The target is a helix-turn-helix domain containing protein.

Target sequence: MSPQAQKLLKYLKKHKKIQPLEALKELGIYRLSARILDLRNDGISITTNRIQVKNRQKEICVVAEYKLEAR

Starting nanobody, numbered sequentially like the target: QVQLQESGGGLVQAGGSLRLSCAASGTIFSDGFFGWYRQAPGKERELVASIIPGEPPAYADSVKGRFTISRDNAKNTVYLQMNSLKPEDTAVYYCAVEQVVDDDGGGYEIYWGQGTQVTVSS

Predicted complex (target, then binder):
């Protein structure tokens, strides 16, 4: 498991969910979907929701929110 | 800066087909969203189809089974195949791309194409 994937798993165990901006700011992960795939390939149960967020210009953006599932 | 170029719109008879293309250039794409929106006169812009990497495409109920979104990563291009077109599909179609940027504490940025007119006659 790569260092970035290990950081992501630790973050998800503590916080349960993550969005791309949090991954960049907290973990330095620019390609979150690739790291999520790495965790899923290691048997970690993660679900994806599409959510709306506002950016700094108050524009609506649609982003993936990944949630760690029990077991 | 990301630039988007839509093409493939036009006038078509009901029941016909069109394929829209959206070529993206500029900054390398982050782990972001590609979407096709449409806006008919007097209506709000609506999301009709979208792709998030690693996930199945999503569609508005009004276009399911008739529209197909696809992506060619080698060409940095997203397509919208529109089949069984109806007059109700008449709108300006916009592509959009979102990416996360690492400036001033980071943020989400959304970029829009200029739009392409689709007109479906009965």
């Amino acid at each position: 498991m790569s260092p970035q994937a290990q950081k992501l798993l630790k973050y998800l165990k503590k916080h349960k969910k993550i969005q791309p901006l949090e991954a960049l700011k907290e973990l330095g992960i620019y390609r979150l979907s690739a790291r999520i795939l790495d965790l899923r390939n290691d048997g970690i149960s993660i679900t994806t929701n599409r959510i709306q967020v506002k950016n700094r210009q108050k524009e609506i953006c649609v982003v993936a929110e990944y949630k760690l599932e029990a077991r | 800066q990301v630039q988007l170029q839509e093409s493939g719109g036009g006038l078509v008879q009901a029941g016909g087909s069109l394929r829209l293309s959206c070529a993206a250039s500029g900054t390398i794409f982050s782990d972001g969203f590609f979407g096709w929106y449409r806006q008919a006169p007097g209506k709000e812009r609506e999301l009709v189809a979208s792709i998030i990497p690693g996930e199945p495409p999503a569609y508005a109920d009004s276009v399911k089974g008739r529209f197909t979104i696809s992506r060619d990563n080698a060409k940095n291009t997203v397509y919208l195949q529109m089949n069984s077109l109806k007059p109700e599909d008449t709108a300006v179609y916009y592509c959009a791309v979102e990416q996360v940027v690492d400036d001033d504490g980071g943020g989400y940025e959304i970029y829009w194409g200029q739009g392409t007119q689709v007109t479906v006659s009965s």

Every structure and binding outcome here is computed rather than measured.

## Candidate 1

Problem: Do the binder edits P53L and I110R make a stronger binder?

Solution: No, a weaker one is predicted. L53 packs against target S33 and A34, which proline hardly reached. R110 keeps target C61 but trades packing on E59 for a hydrogen bond to I60's backbone. Binder D31 and E98 also lose some packing, possibly outweighing the gains.

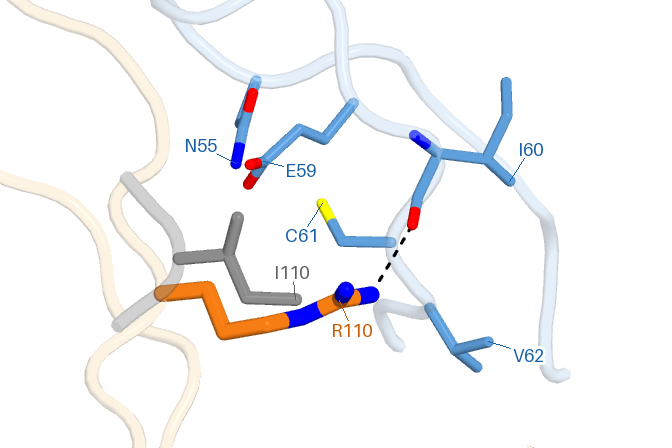
I110R near target E59, I60 and C61, with the old side chain gray, the new one orange and target residues blue. The close-ups each come from a single predicted structure, whose polar contacts are dashed; the discussion ignores those that don't recur across predictions.

## Candidate 2

Problem: How should I52M with I110Q compare with the starting design?

Solution: Binding is likely impaired. M52 touches target R50 and A64 as isoleucine did, while Q110 gives up target E59 and C61 for a hydrogen bond to N55. Either edit could be responsible, and the starting design stays.

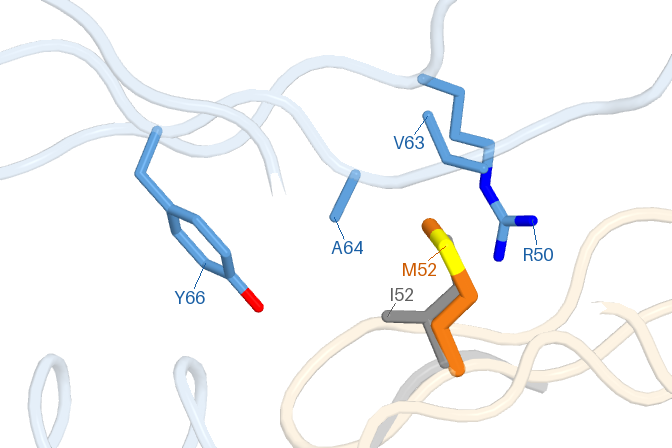
I52M beside target R50 and A64.

## Candidate 3

Problem: Should we worry that F33L and E98I might harm binding?

Solution: No, they are predicted to enhance it. L33 still rests on target V62. I98 loses glutamate's hydrogen bond to that valine's backbone but keeps packing against target C61 and V62, a nonpolar patch that plausibly prefers an uncharged neighbor. Both edits carry forward.

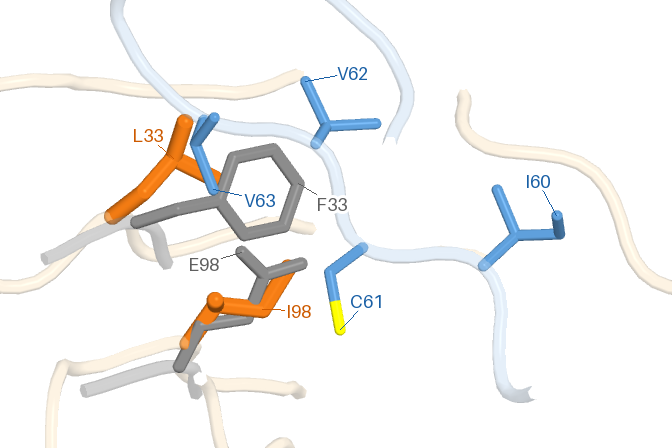
E98I and F33L around target C61 and V62.

## Candidate 4

Problem: What affinity change is expected from L33Y and P56E?

Solution: None to speak of. Y33 shifts from target V62 to P20, V63 and A64, apparently an even trade. Binder position 56 bonds to target R50 through its backbone, which glutamate does too. Neither edit is kept.

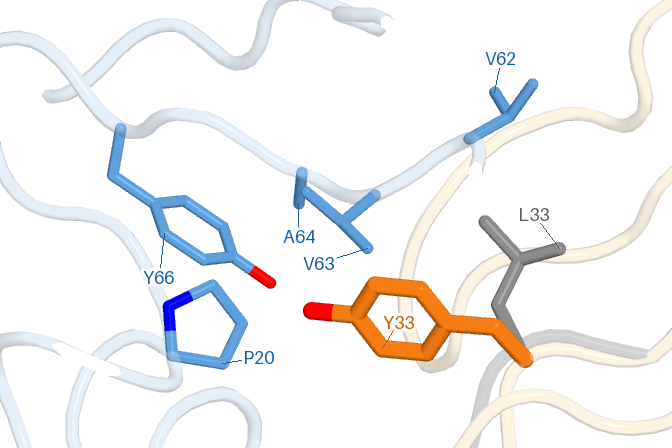
L33Y near target P20, V62, V63 and A64.

## Candidate 5

Problem: Are G107Y and I110A positive, negative or null for affinity?

Solution: Positive, most likely. Glycine only grazed target R56, whereas Y107 packs against it, and aromatic rings suit arginine's flat, charged end. A110 largely withdraws from target E59 and C61, and framework L47 of the binder reaches target V62. The tyrosine may drive the gain, but it is not tested alone. Both edits stay.

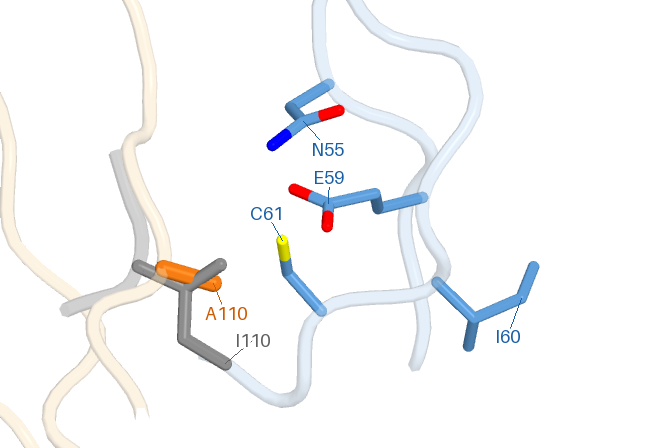
I110A near target N55, E59 and C61.

## Candidate 6

Problem: Do S30W and G105Q weaken or strengthen the association?

Solution: They weaken it in the model. Serine brushed target R31, but W30 finds no lasting partner. Q105 adds a backbone hydrogen bond to target K25, while binder D104 loses its salt bridge and backbone bond to target R56. That may be the costlier side of the exchange.

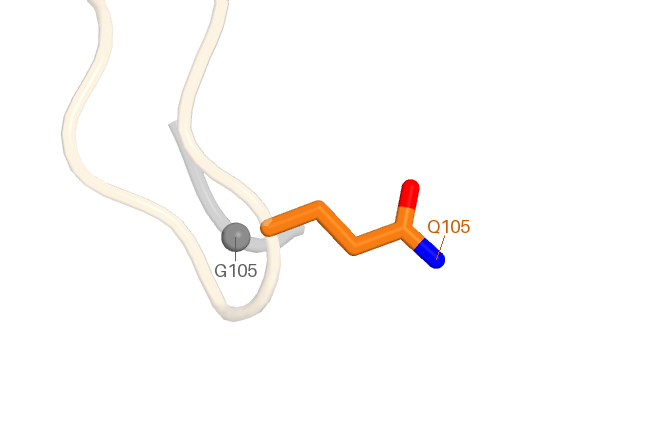
G105Q, with no target residue close enough to draw.

## Candidate 7

Problem: Is the variant with D31L and D104T a stronger binder?

Solution: No, it is predicted to be far weaker. Binder D31 hydrogen-bonds to the target backbone at L32 and S33 and to the S33 side chain, which leucine's side chain cannot do. T104 also loses both links to target R56. Two polar anchors vanish together, so their shares are unknown.

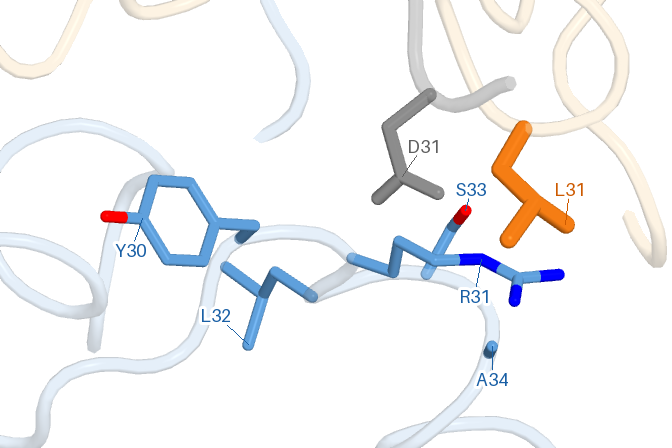
D31L beside target R31, L32 and S33.

## Candidate 8

Problem: What is expected of S30E and S50G relative to the best design so far?

Solution: Binding is likely impaired. E30 gains a salt bridge to target R31, but G50 lacks the hydroxyl that bonded to target R50. The new charge pair perhaps fails to repay that loss.

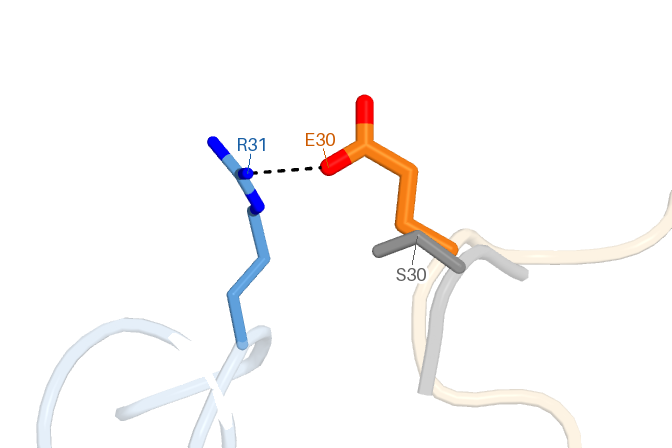
S30E beside target R31.

## Candidate 9

Problem: Is there reason for concern about E55R with I98E?

Solution: Yes, binding is predicted to worsen greatly, and no reliable complex emerges. Binder E55 formed a salt bridge with target R40 and a hydrogen bond with T48, so arginine would bring like charges together. I98E also returns a charge beside target C61, although the starting design docked with it.

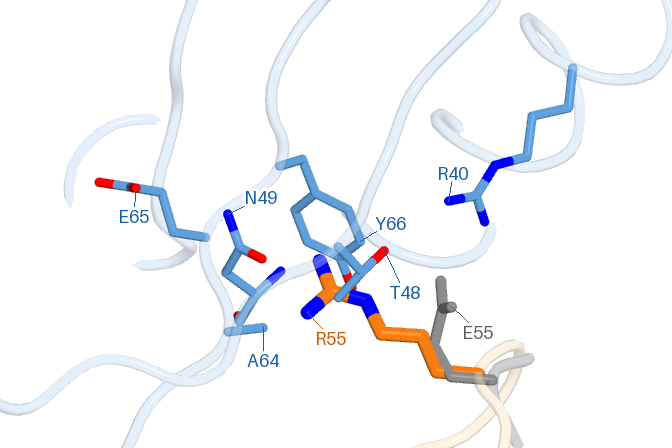
E55R laid onto the earlier design's pose, near target R40 and T48.

## Candidate 10

Problem: How is affinity expected to change with G32A and G106L?

Solution: It increases. Where glycine skimmed the surface, L106 packs against target L24 and K25, whose hydrocarbon portions suit leucine. Binder D103 and G105 gain backbone bonds to target R56, and binder E109 bonds to target Q57, though binder D102 loses contacts. Position 32 has no steady contact before or after, so any effect there is probably indirect. Both edits carry forward.

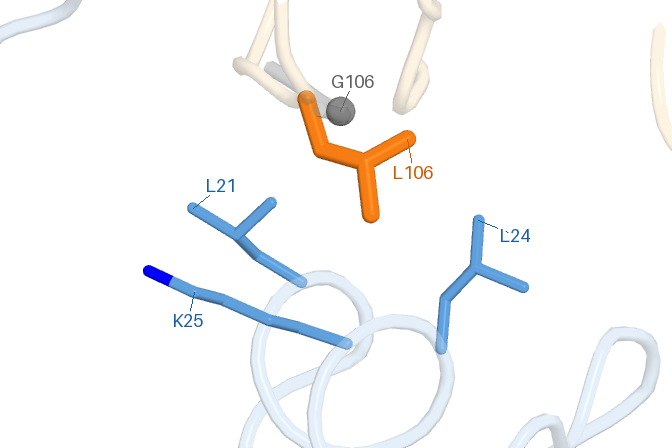
G106L beside target L21, L24 and K25.

## Candidate 11

Problem: Would you rate I52Y with P57Y as positive, negative or null?

Solution: Strongly negative, most likely, with no dependable binding pose. Binder I52 lay against target R50 and A64, and binder P57 only grazed that arginine. Two large rings may crowd this spot, or losing proline may loosen the loop.

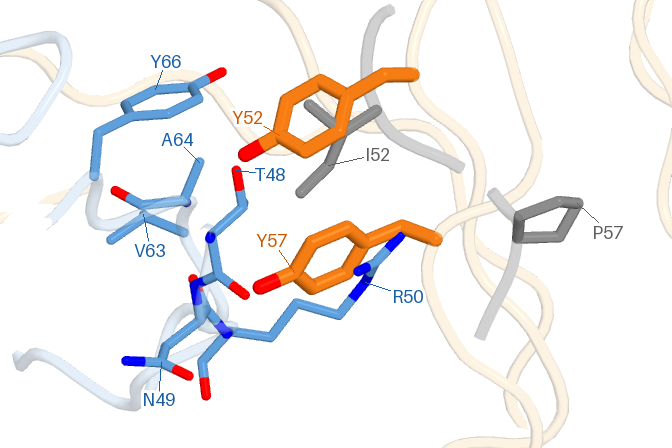
I52Y and P57Y laid onto the earlier design's pose, near target R50 and A64.

## Candidate 12

Problem: Do S50N and I98L loosen or tighten the complex?

Solution: They are predicted to loosen it greatly. N50 still bonds to target R50, and L98 keeps target C61 while adding V63. Elsewhere, binder D31, L33 and G105 lose contacts with target L32, V62 and R56, respectively. The edited residues' own contacts do not explain so large a drop.

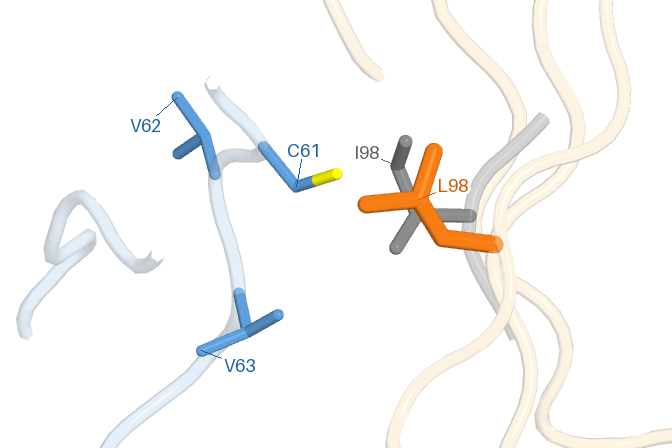
I98L near target C61, V62 and V63.

## Candidate 13

Problem: Does combining Y107N and E109P give a stronger binder?

Solution: No, a far weaker one is predicted, with no trustworthy placement on the target. The edits remove the ring lying against target R56 and the side chain bonding to Q57. Proline could also distort the binder's CDR3 loop.

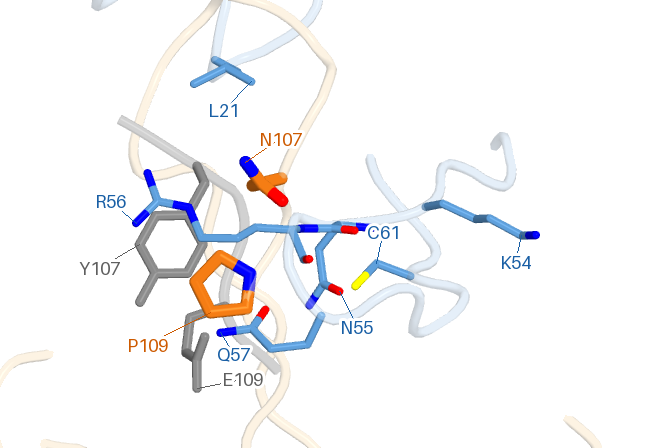
Y107N and E109P laid onto the earlier design's pose, near target R56 and Q57.

## Candidate 14

Problem: How should L33Y with I52K fare against the best design so far?

Solution: Binding is likely much impaired, and the pose is uncertain. L33 touched target V62 and V63, but tyrosine was tolerated there in candidate 4. Suspicion therefore falls on K52, which would replace nonpolar packing with a positive charge beside target R50.

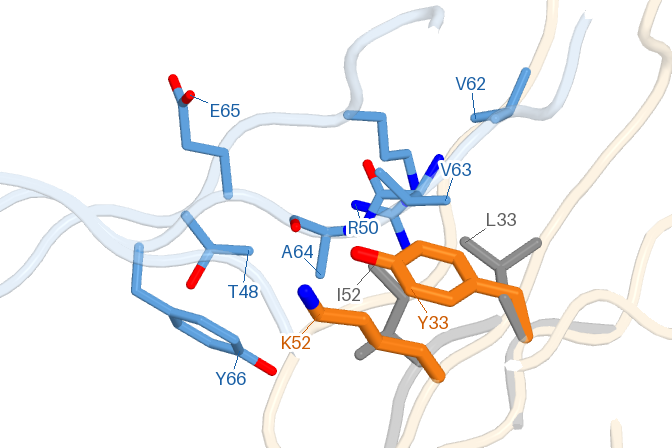
L33Y and I52K laid onto the earlier design's pose, near target R50, V62 and A64.

## Candidate 15

Problem: Should we worry about S30N and Y108L?

Solution: Yes, binding is predicted to worsen. N30 makes closer contact with target R31, but L108 loses tyrosine's hydrogen bonds to target Q19 and the L21 backbone, along with packing on L21 and V53. The neighboring binder backbone also releases target R56, suggesting that the tyrosine helps position the loop.

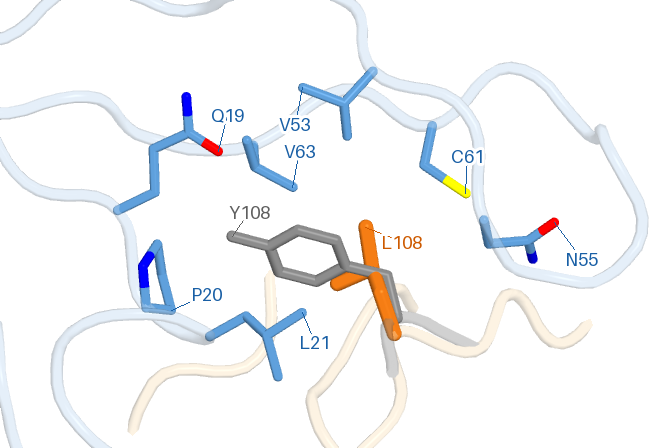
Y108L among target Q19, L21, V53 and V63.

## Candidate 16

Problem: What affinity change is expected from E55R and V101S?

Solution: A large decrease, with no credible docked pose. Binder V101 had no steady target contact, whereas binder E55 paired with target R40. Both candidates containing E55R fare this way, which points to the charge reversal.

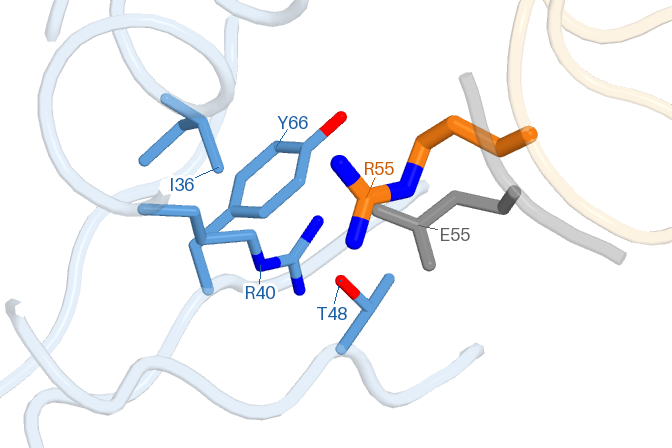
E55R laid onto the earlier design's pose, near target R40 and T48.

## What the target wants

Candidate 10 is the best design overall, carrying G32A, F33L, E98I, G106L, G107Y and I110A. Its modelled interface is confident, and it is predicted to bind far better than the start.

Final sequence: QVQLQESGGGLVQAGGSLRLSCAASGTIFSDALFGWYRQAPGKERELVASIIPGEPPAYADSVKGRFTISRDNAKNTVYLQMNSLKPEDTAVYYCAVIQVVDDDGLYYEAYWGQGTQVTVSS

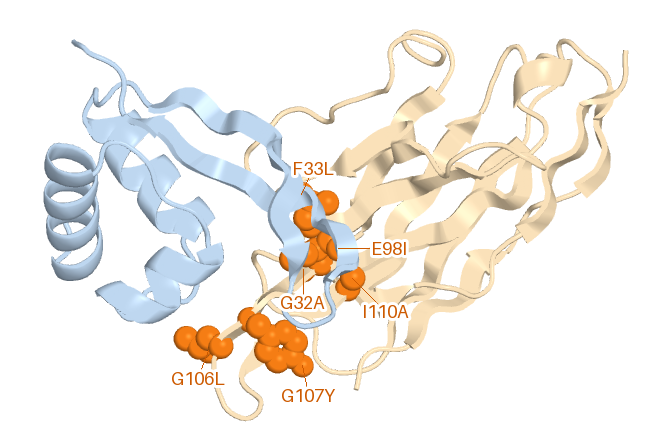
The final complex, with the target pale blue, the binder pale orange and the changed side chains as orange spheres.

Since the edits come in pairs, individual preferences remain inferences. The predictions favor keeping the binder's polar anchors: D31 against target L32 and S33, S50 against target R50, and acidic E55 against target R40 and T48.

They also favor nonpolar packing from binder L33 and I98 along target C61 to V63, binder I52 at target R50 and A64, and binder L106 at target L24 and K25. In CDR3, they favor Y107 against target R56, a backbone at 103 to 105 able to bond to that arginine, and Y108 supplying both packing and hydrogen bonds around target Q19 and L21. A small alanine suffices at binder 110.

The predictions argue against positive charge at binder 52 or 55, added bulk at 52 and 57 together, and giving up established hydrogen bonds for a new contact elsewhere.